The target is a cupredoxin from a Vulcanimicrobiota bacterium, possibly a single domain of it: MKKGRIALLVGTCLSLALAGCGGSTAGTGSGSSTPVYVHMNGGNEFLEPTVAVSPGEPVVFVNEDTEPHTVLGYHPSTGKLNPVINGDPAGTPGAGHPVATYTVRLKKPGIYAYYCSVHAVLAKTYGSAVQPAHRPGVHGYPGAMAGEIIVTTDPTLIAQNPASSAKKVLNGYFGG

We start from this 75-residue minibinder: MEAARSPNGRAATGRSADGDDYWAVSFRDRGEPRVFLVPAERVSEADRRELVRIIRAGSPRLVADLLAFLRRVLA

This is the structural model for those sequences.
């Protein structure tokens, strides 16, 4: 280290390379490049209401609304909660704030039902199975805020997930 | 396991953690997502074929036909 170091030590700026500085990768990535995403918005809905994933592959719930929503799993036969899905991503107060997410990984093949307890209730309307229903006393759309995850090894089901559509704004629902 | 898909509708069958089998049915009604779980025991072979046909046709009547179907099998 005796001789070549002089300039090297000036390379202390190198630590300034603040890899952090040059590594501003966080940026706008928004990334949705890997996991399956389910978006929530001010229409009080899950925009991708049914998605399929391989066992253990992440499903990421993205709350693009200003208000909090819940993501609660339930058993359709009884209406009891299924705690393998249990999230409450916070609302995003406005532009420039980080969007809250909730990630779930499900290893056992099957159908996993969930709902938002802020905007839906579980009801046995038909006597056959519990269905999500619109929560009484909440102004909103006639549909229930709910969805399903299919955990499967069938790659054709996975490849044919609903397109991750642009966030859908349901402006017409103010009239309904 | 049979599944059907079109731009506005999807159906697939599977078992829930409660041990029962269901058809998961979802579709868009004027852009609003709608979801249903139909106990597989309520879906006859003819009903299954009708469900698949309705979704694959993807016609402008998809929503009306699915709602009529669901109302009948869940009733």
């Amino acid at each position: 280290m005796k001789k070549g170091r002089i300039a090297l030590l000036v390379g202390t700026c190198l630590s300034l390379a603040l890899a952090g500085c040059g590594g501003s990768t966080a940026g706008t990535g928004s990334g949705s490049s890997t996991p399956v995403y389910v978006h929530m918005n001010g229409g009080n809905e899950f925009l991708e209401p049914t998605v399929a994933v391989s066992p253990g592959e992440p499903v990421v719930f993205v709350n693009e609304d200003t208000e909090p929503h819940t993501v609660l799993g339930y058993h359709p036969s009884t209406g009891k909660l299924n705690p393998v899905i249990n999230g409450d991503p916070a609302g995003t107060p406005g532009a420039g704030h980080p969007v809250a997410t909730y990630t779930v990984r499900l290893k056992k093949p099957g159908i996993y039902a969930y709902y938002c307890s802020v905007h839906a209730v579980l009801a046995k309307t038909y006597g056959s199975a519990v269905q999500p229903a619109h929560r009484p006393g909440v102004h909103g759309y006639p549909g229930a805020m709910a969805g399903e995850i299919i955990v499967t090894t069938d790659p054709t089901l996975i490849a044919q997930n609903p397109a991750s559509s642009a966030k859908k704004v349901l402006n017409g629902y103010f009239g309904g | 396991m049979e599944a059907a898909r079109s731009p506005n509708g999807r159906a697939a069958t599977g078992r829930s953690a409660d041990g029962d089998d269901y058809w998961a049915v979802s579709f868009r009604d004027r852009g609003e997502p709608r979801v249903f779980l139909v106990p597989a025991e309520r879906v006859s072979e003819a009903d299954r074929r009708e469900l698949v046909r309705i979704i694959r046709a993807g016609s402008p009547r998809l929503v009306a036909d699915l709602l009529a179907f669901l109302r009948r099998v869940l009733a």

The binder lays its four-stranded sheet across the target. In the middle, binder Ala24, Ser26, Val35 and Leu37 cover a patch around target Pro49, Thr50 and Glu148. Around them, the binder reaches the target's loops at Glu45, Ser77, Ser128 and Gly143, a strand at Ile111, and a helix carrying Leu157 and Gln160.

Nothing here is measured in an experiment: the structures and the effects on binding are all computed predictions. Each step makes one or more swaps in the incumbent, our best binder so far, and is compared with it.

## Step 1: The third strand

Asp20Glu/Ala24Leu ranks far lower. In the starting design, binder Asp20 only brushes target Ser77, while Ala24 sits against target Glu148. The variant cannot be placed reliably, so we have no new contacts to read. Leucine may be too large for this central spot, but we can't separate the swaps.

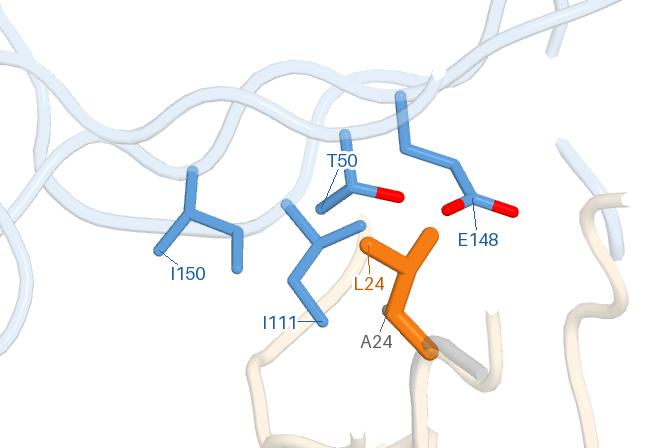
Ala24Leu, overlaid on the earlier pose, with the old side chain gray, the new one orange, and target Thr50, Ile111, Glu148 and Ile150 blue. Dashes in these pictures mark polar contacts in a single prediction; the discussion ignores those that don't recur across predictions.

## Step 2: The sheet's center

With Ala24Leu/Val35Trp, predicted binding is far weaker. Binder Val35 nestles among target Pro49, Ala146, Gly147 and Glu148, and again the variant finds no dependable pose. Crowding is a reasonable inference, though Leu24, present both times, could be enough without the tryptophan.

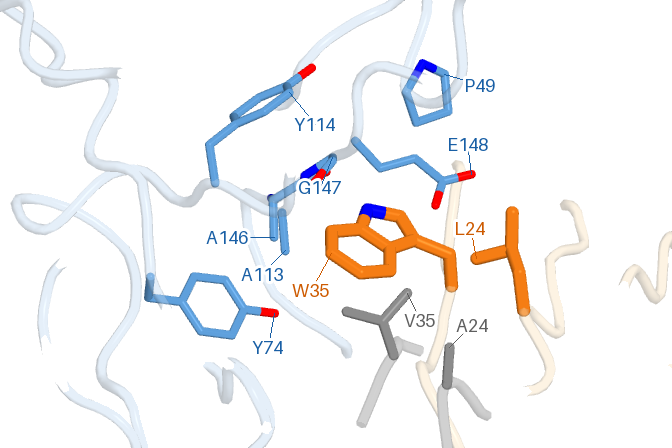
Val35Trp and Ala24Leu near target Pro49, Ala146, Gly147 and Glu148.

## Step 3: The fourth strand

Glu32Ala/Arg34Lys leaves the ranking about level. Binder Glu32 grazes target Glu45 and the Tyr141 loop, and Arg34 rests on target Gly143. Their replacements merely brush target Tyr141, suggesting that neither original side chain contributes much.

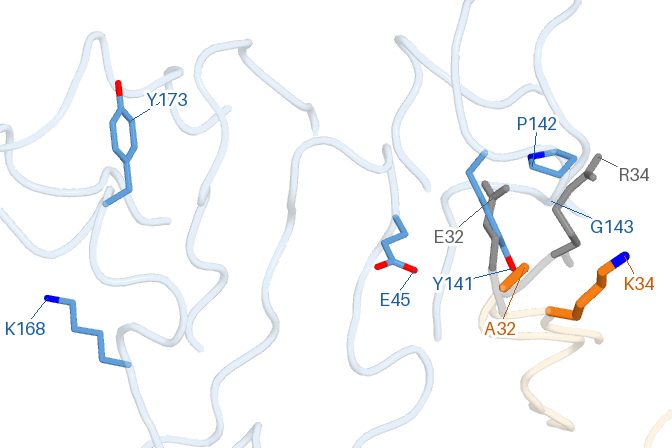
Glu32Ala/Arg34Lys beside target Glu45, Tyr141, Pro142 and Gly143.

## Step 4: Across the sheet

Arg10Gln/Tyr22Gln/Pro33Ala ranks much lower. Binder Arg10 hydrogen-bonds to target Asn161 and the backbones of target Thr50 and Leu157; the shorter glutamine only leans on Thr50. Binder Gln22 trades tyrosine's hold on target Pro76 and Ser77 for contact with Ile111, and binder Ala33 loses target Glu45. The missing hydrogen bonds probably hurt, but any of these swaps could be responsible.

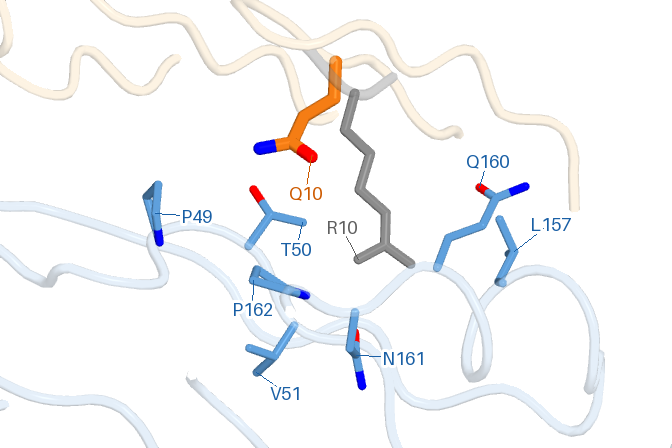
Arg10Gln among target Thr50, Leu157, Gln160 and Asn161.

## Step 5: Second strand, second helix

Gly14Ala/Ser16Asp/Leu74Gln makes predicted binding much weaker. Binder Ala14 meets target Ile111 and Asp16 makes only glancing contact, while Gln74 stays on target Tyr126 but loses a backbone hydrogen bond to Ser128. The pose shifts, costing binder Arg10 and Asp18 hydrogen bonds too, so the damage may be partly indirect.

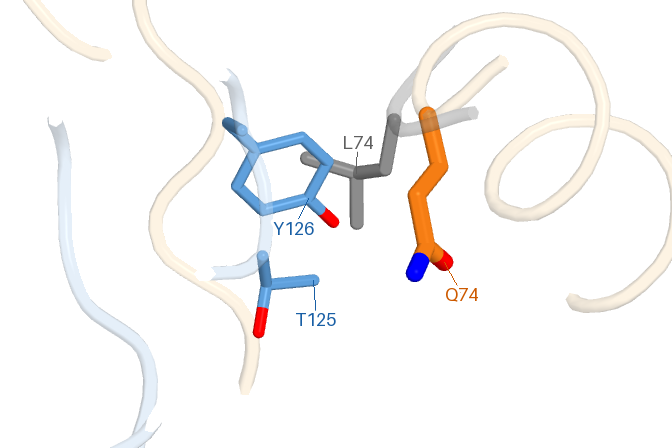
Leu74Gln by target Thr125 and Tyr126, with the old binder overlaid on the new pose.

## Step 6: Positions 13 and 17

Thr13Lys/Ala17Pro ranks higher and becomes the incumbent. Binder position 13 skims target Ile111 before and after. In the nearby binder loop, proline settles against target Tyr112, where alanine made little contact. Proline suits aromatic surfaces and may stiffen the loop, though this pair doesn't tell us which swap helps.

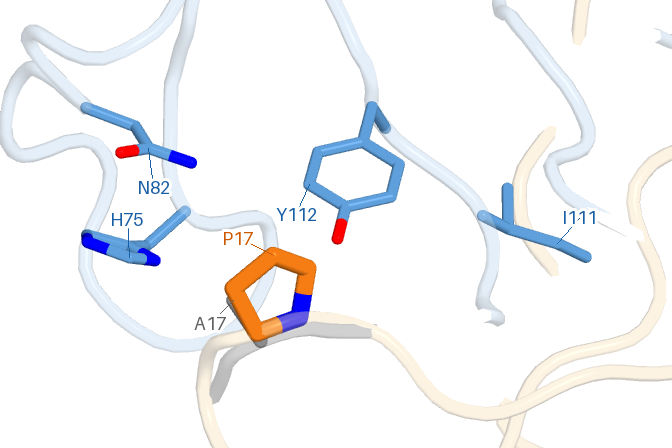
Ala17Pro with target His75, Asn82, Ile111 and Tyr112.

## Step 7: A charge reversal

With Glu32Arg, predicted binding is stronger, and we carry the swap forward. In the previous incumbent, binder Glu32 lies on target Tyr141 and hydrogen-bonds to the Gly143 backbone. Arginine keeps Tyr141, bonds instead to the backbone of target Gly43, and forms a salt bridge with target Glu45. Since removing the acid in step 3 made little difference, the gain probably comes from what arginine adds.

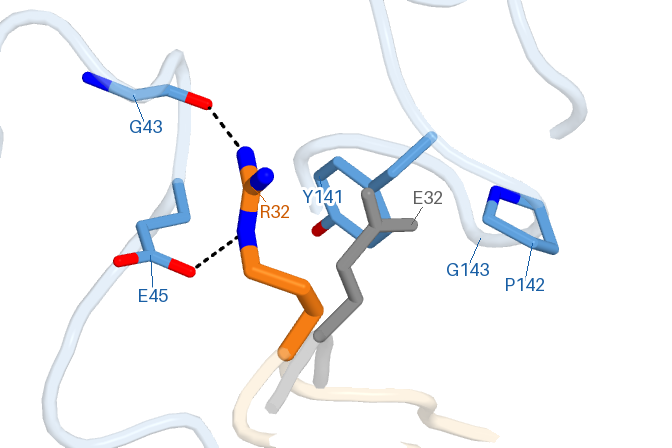
Glu32Arg with target Gly43, Glu45, Tyr141 and Gly143.

## Step 8: Three arginines

Arg15Ile/Arg28Gln/Arg34Glu ranks far lower. Binder Ile15 preserves the backbone pairing with target Ile111. But Gln28 loses the hydrogen bond to target Leu47's backbone, and Glu34 scarcely reaches target Gly143. Stripping positive charge from the region facing target Glu45 may add to the cost.

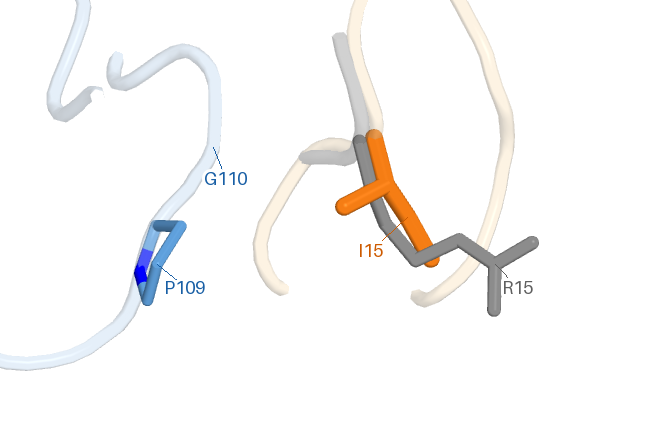
Arg15Ile near target Pro109 and Gly110.

## Step 9: A loop arginine

After Arg30Gln, predicted binding is essentially unchanged, and the incumbent stays. Neither side chain in this binder loop makes lasting contact with the target, which likely explains the indifference.

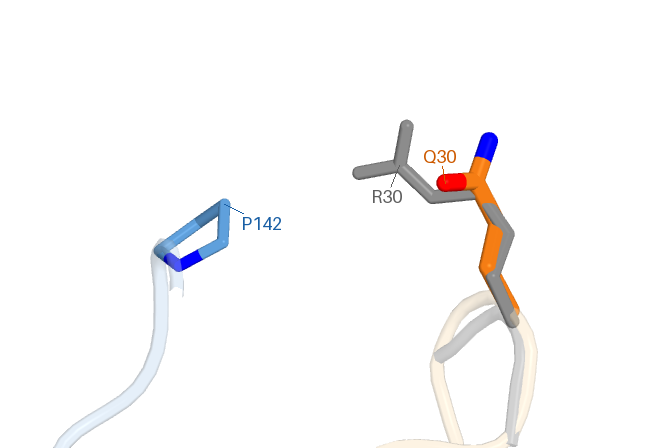
Arg30Gln and target Pro142.

## Step 10: First and fourth strands

Arg5His/Pro33Lys/Arg34Tyr ranks about the same and isn't kept. Binder His5 gains a hydrogen bond to target Gln160, Lys33 a salt bridge to target Glu45, and Tyr34 contact with target Tyr141. Meanwhile, binder Arg28 and Leu74 lose hydrogen bonds as the pose moves, so gains and losses may cancel.

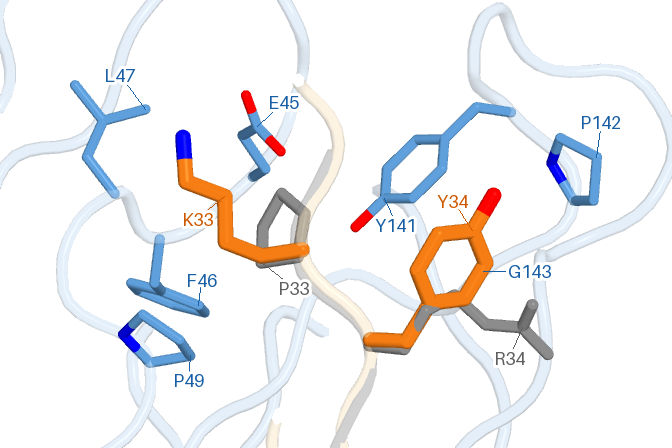
Pro33Lys/Arg34Tyr by target Glu45, Leu47, Pro49 and Tyr141.

## Step 11: Aromatic side chains

For Arg15His/Pro17Phe/Val25Tyr, predicted binding is far weaker. Binder His15 keeps the backbone pairing, Phe17 spreads over target His75, Asn82 and Tyr112, and binder Tyr25 has no stable target contact. Binder Asp18, however, loses its bond to target Ser77's backbone. Perhaps the added bulk disturbs that loop or the sheet.

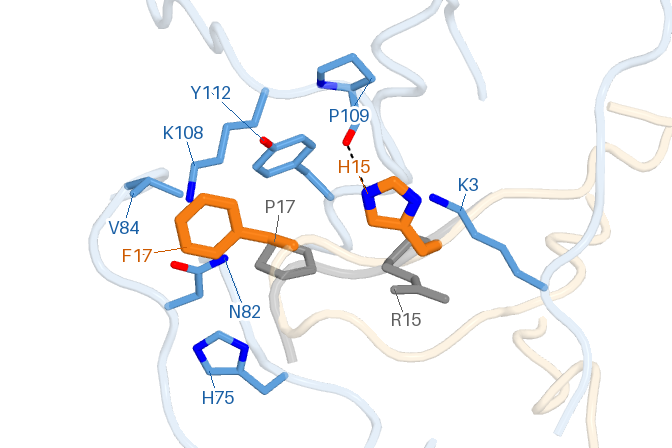
Pro17Phe and Arg15His near target His75, Asn82, Pro109 and Tyr112.

## Step 12: Positions 3, 26 and 34

Ala3Arg/Ser26Arg/Arg34Asn lands much lower in the ranking. Binder Arg26 exchanges serine's hydrogen bond to target Thr50 for a salt bridge with Glu148. Binder Arg3 leaves target Leu157, and Asn34 bonds to target Tyr141. In the shifted pose, binder Arg10 lets go of target Thr50 and Leu157, which plausibly outweighs the new bridge.

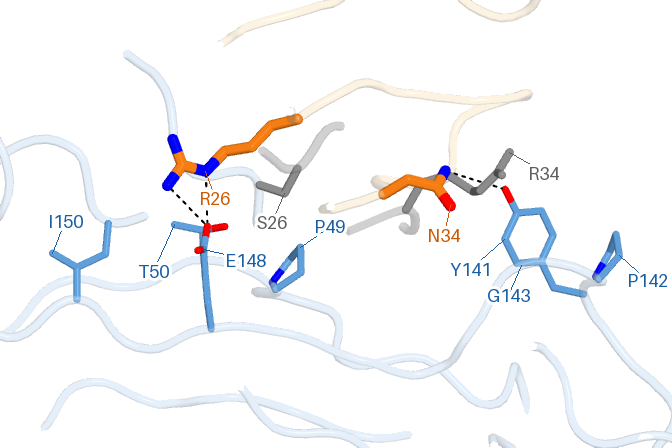
Ser26Arg/Arg34Asn with target Pro49, Thr50, Tyr141 and Glu148.

## Step 13: Positions 15, 18 and 42

Arg15Ile/Asp18Phe/Arg42His ranks far lower. No trustworthy pose emerges, so we reason from the old contacts. Binder Asp18 hydrogen-bonds to both side chain and backbone of target Ser77, which a phenyl ring cannot do. That makes it a suspect, but binder Arg42 touches target Ser128, and Ile15 also features in step 8's drop.

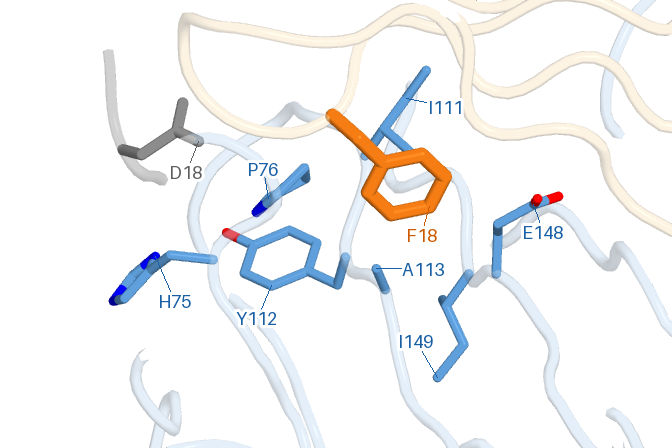
Asp18Phe, overlaid on the earlier pose, near target His75, Pro76, Ile111 and Tyr112.

## Step 14: Second and fourth strands

Arg10Asn/Ala12Gly/Phe36Leu gives much weaker predicted binding. Binder Asn10 holds none of arginine's contacts, Gly12 hardly meets the target, and Leu36 retains target Tyr126 while adding Gln131. Both variants that shorten Arg10 fall sharply, suggesting its reach matters, although neither changes it alone.

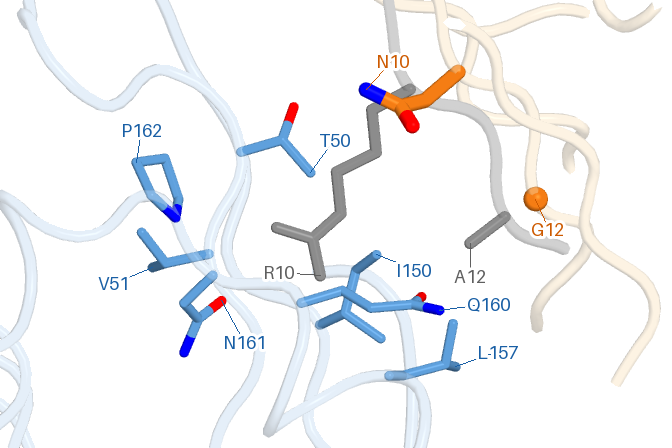
Arg10Asn/Ala12Gly by target Thr50, Ile150, Leu157 and Asn161.

## Step 15: The first strand

Ala3His roughly ties with the incumbent, which stays. Histidine keeps alanine's contact with target Leu157 and adds hydrogen bonds to target Asp154, Thr156 and Gln160. The contacts don't explain why this brings no gain.

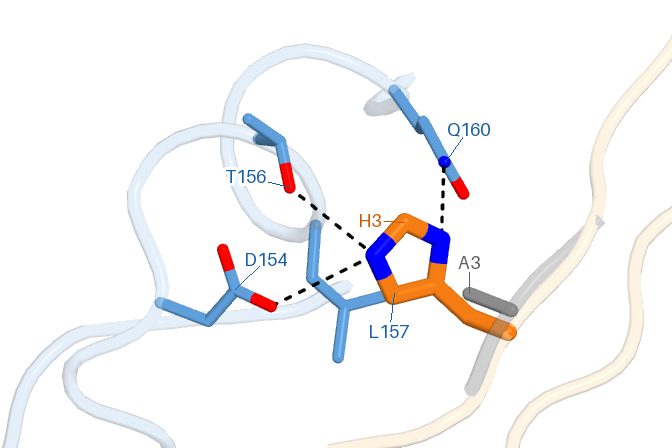
Ala3His with target Asp154, Thr156, Leu157 and Gln160.

## Step 16: Positions 13, 17 and 63

With Lys13Tyr/Pro17Ala/Val63Pro, predicted binding holds about steady, and we keep the incumbent. Binder Tyr13 still just skims target Ile111, position 63 stays off the interface, and Ala17 gives up target Tyr112. That cautions us against crediting step 6 to proline alone.

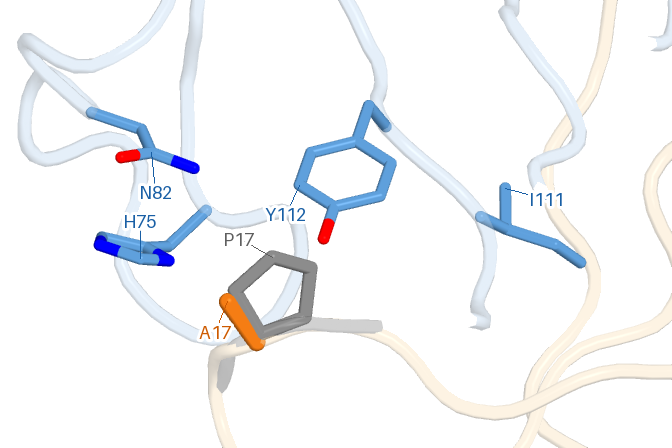
Pro17Ala near target His75, Asn82, Ile111 and Tyr112.

## Step 17: Aliphatic side chains

Ala12Val/Val52Leu/Val63Ala ranks higher and takes over as incumbent. Where binder Ala12 only grazes target Ile150 and Leu157, valine fits against both. Binder positions 52 and 63 lie in helices, without steady target contact. As the pose adjusts, binder Met1 gains target Gly110 and Thr152, while binder Leu74 loses its bond to target Ser128. Better hydrophobic filling is a likely reason, though the helix swaps may contribute indirectly.

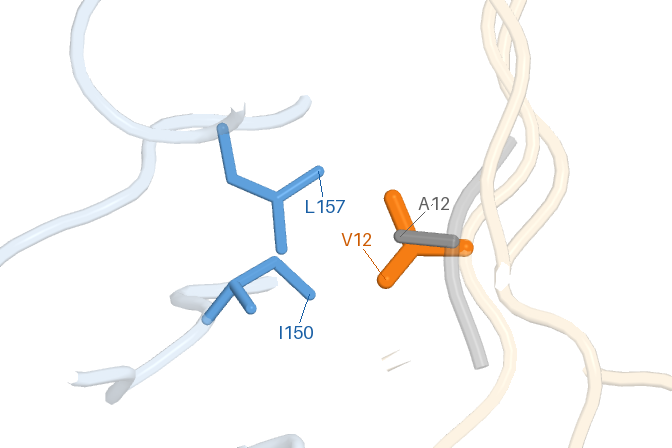
Ala12Val with target Ile150 and Leu157.

## What this target wants

The best design overall carries Ala12Val/Thr13Lys/Ala17Pro/Glu32Arg/Val52Leu/Val63Ala. It ranks far higher than the start, and its interface is predicted with confidence.

Here is its sequence: MEAARSPNGRAVKGRSPDGDDYWAVSFRDRGRPRVFLVPAERVSEADRRELLRIIRAGSPRLAADLLAFLRRVLA

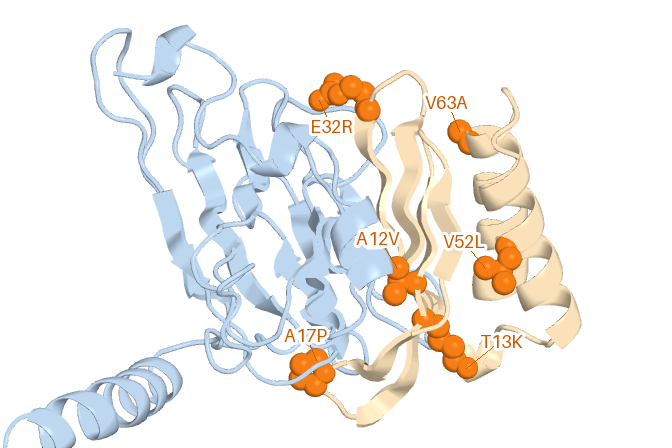
The final complex, with the target pale blue, the binder pale orange, and side chains that differ from the start as orange spheres.

The predictions favor a binder sheet with a compact center: Ala24, Ser26 and Val35 over target Pro49, Thr50 and Glu148, with hydrophobic Leu37 alongside. Around it, they favor polar anchors: a long arginine at binder position 10 to span target Thr50, Leu157 and Asn161, Asp18 and Tyr22 for target Ser77, and Arg28 for target Leu47's backbone. Binder position 15 pairs with target Ile111 through its backbone, though every variant replacing its arginine ranks far lower.

The clearest preference, and the only gain isolated by a single swap, is arginine at binder position 32, facing target Glu45. With less certainty, the predictions favor a modest hydrophobic side chain at 12 against target Ile150 and Leu157, and possibly proline at 17 against target Tyr112.

They appear to disfavor bulk in the center and the loss of those anchors, though that evidence comes from combined swaps. And extra hydrogen bonds or salt bridges don't guarantee stronger predicted binding, so when you add a contact, check which existing ones survive.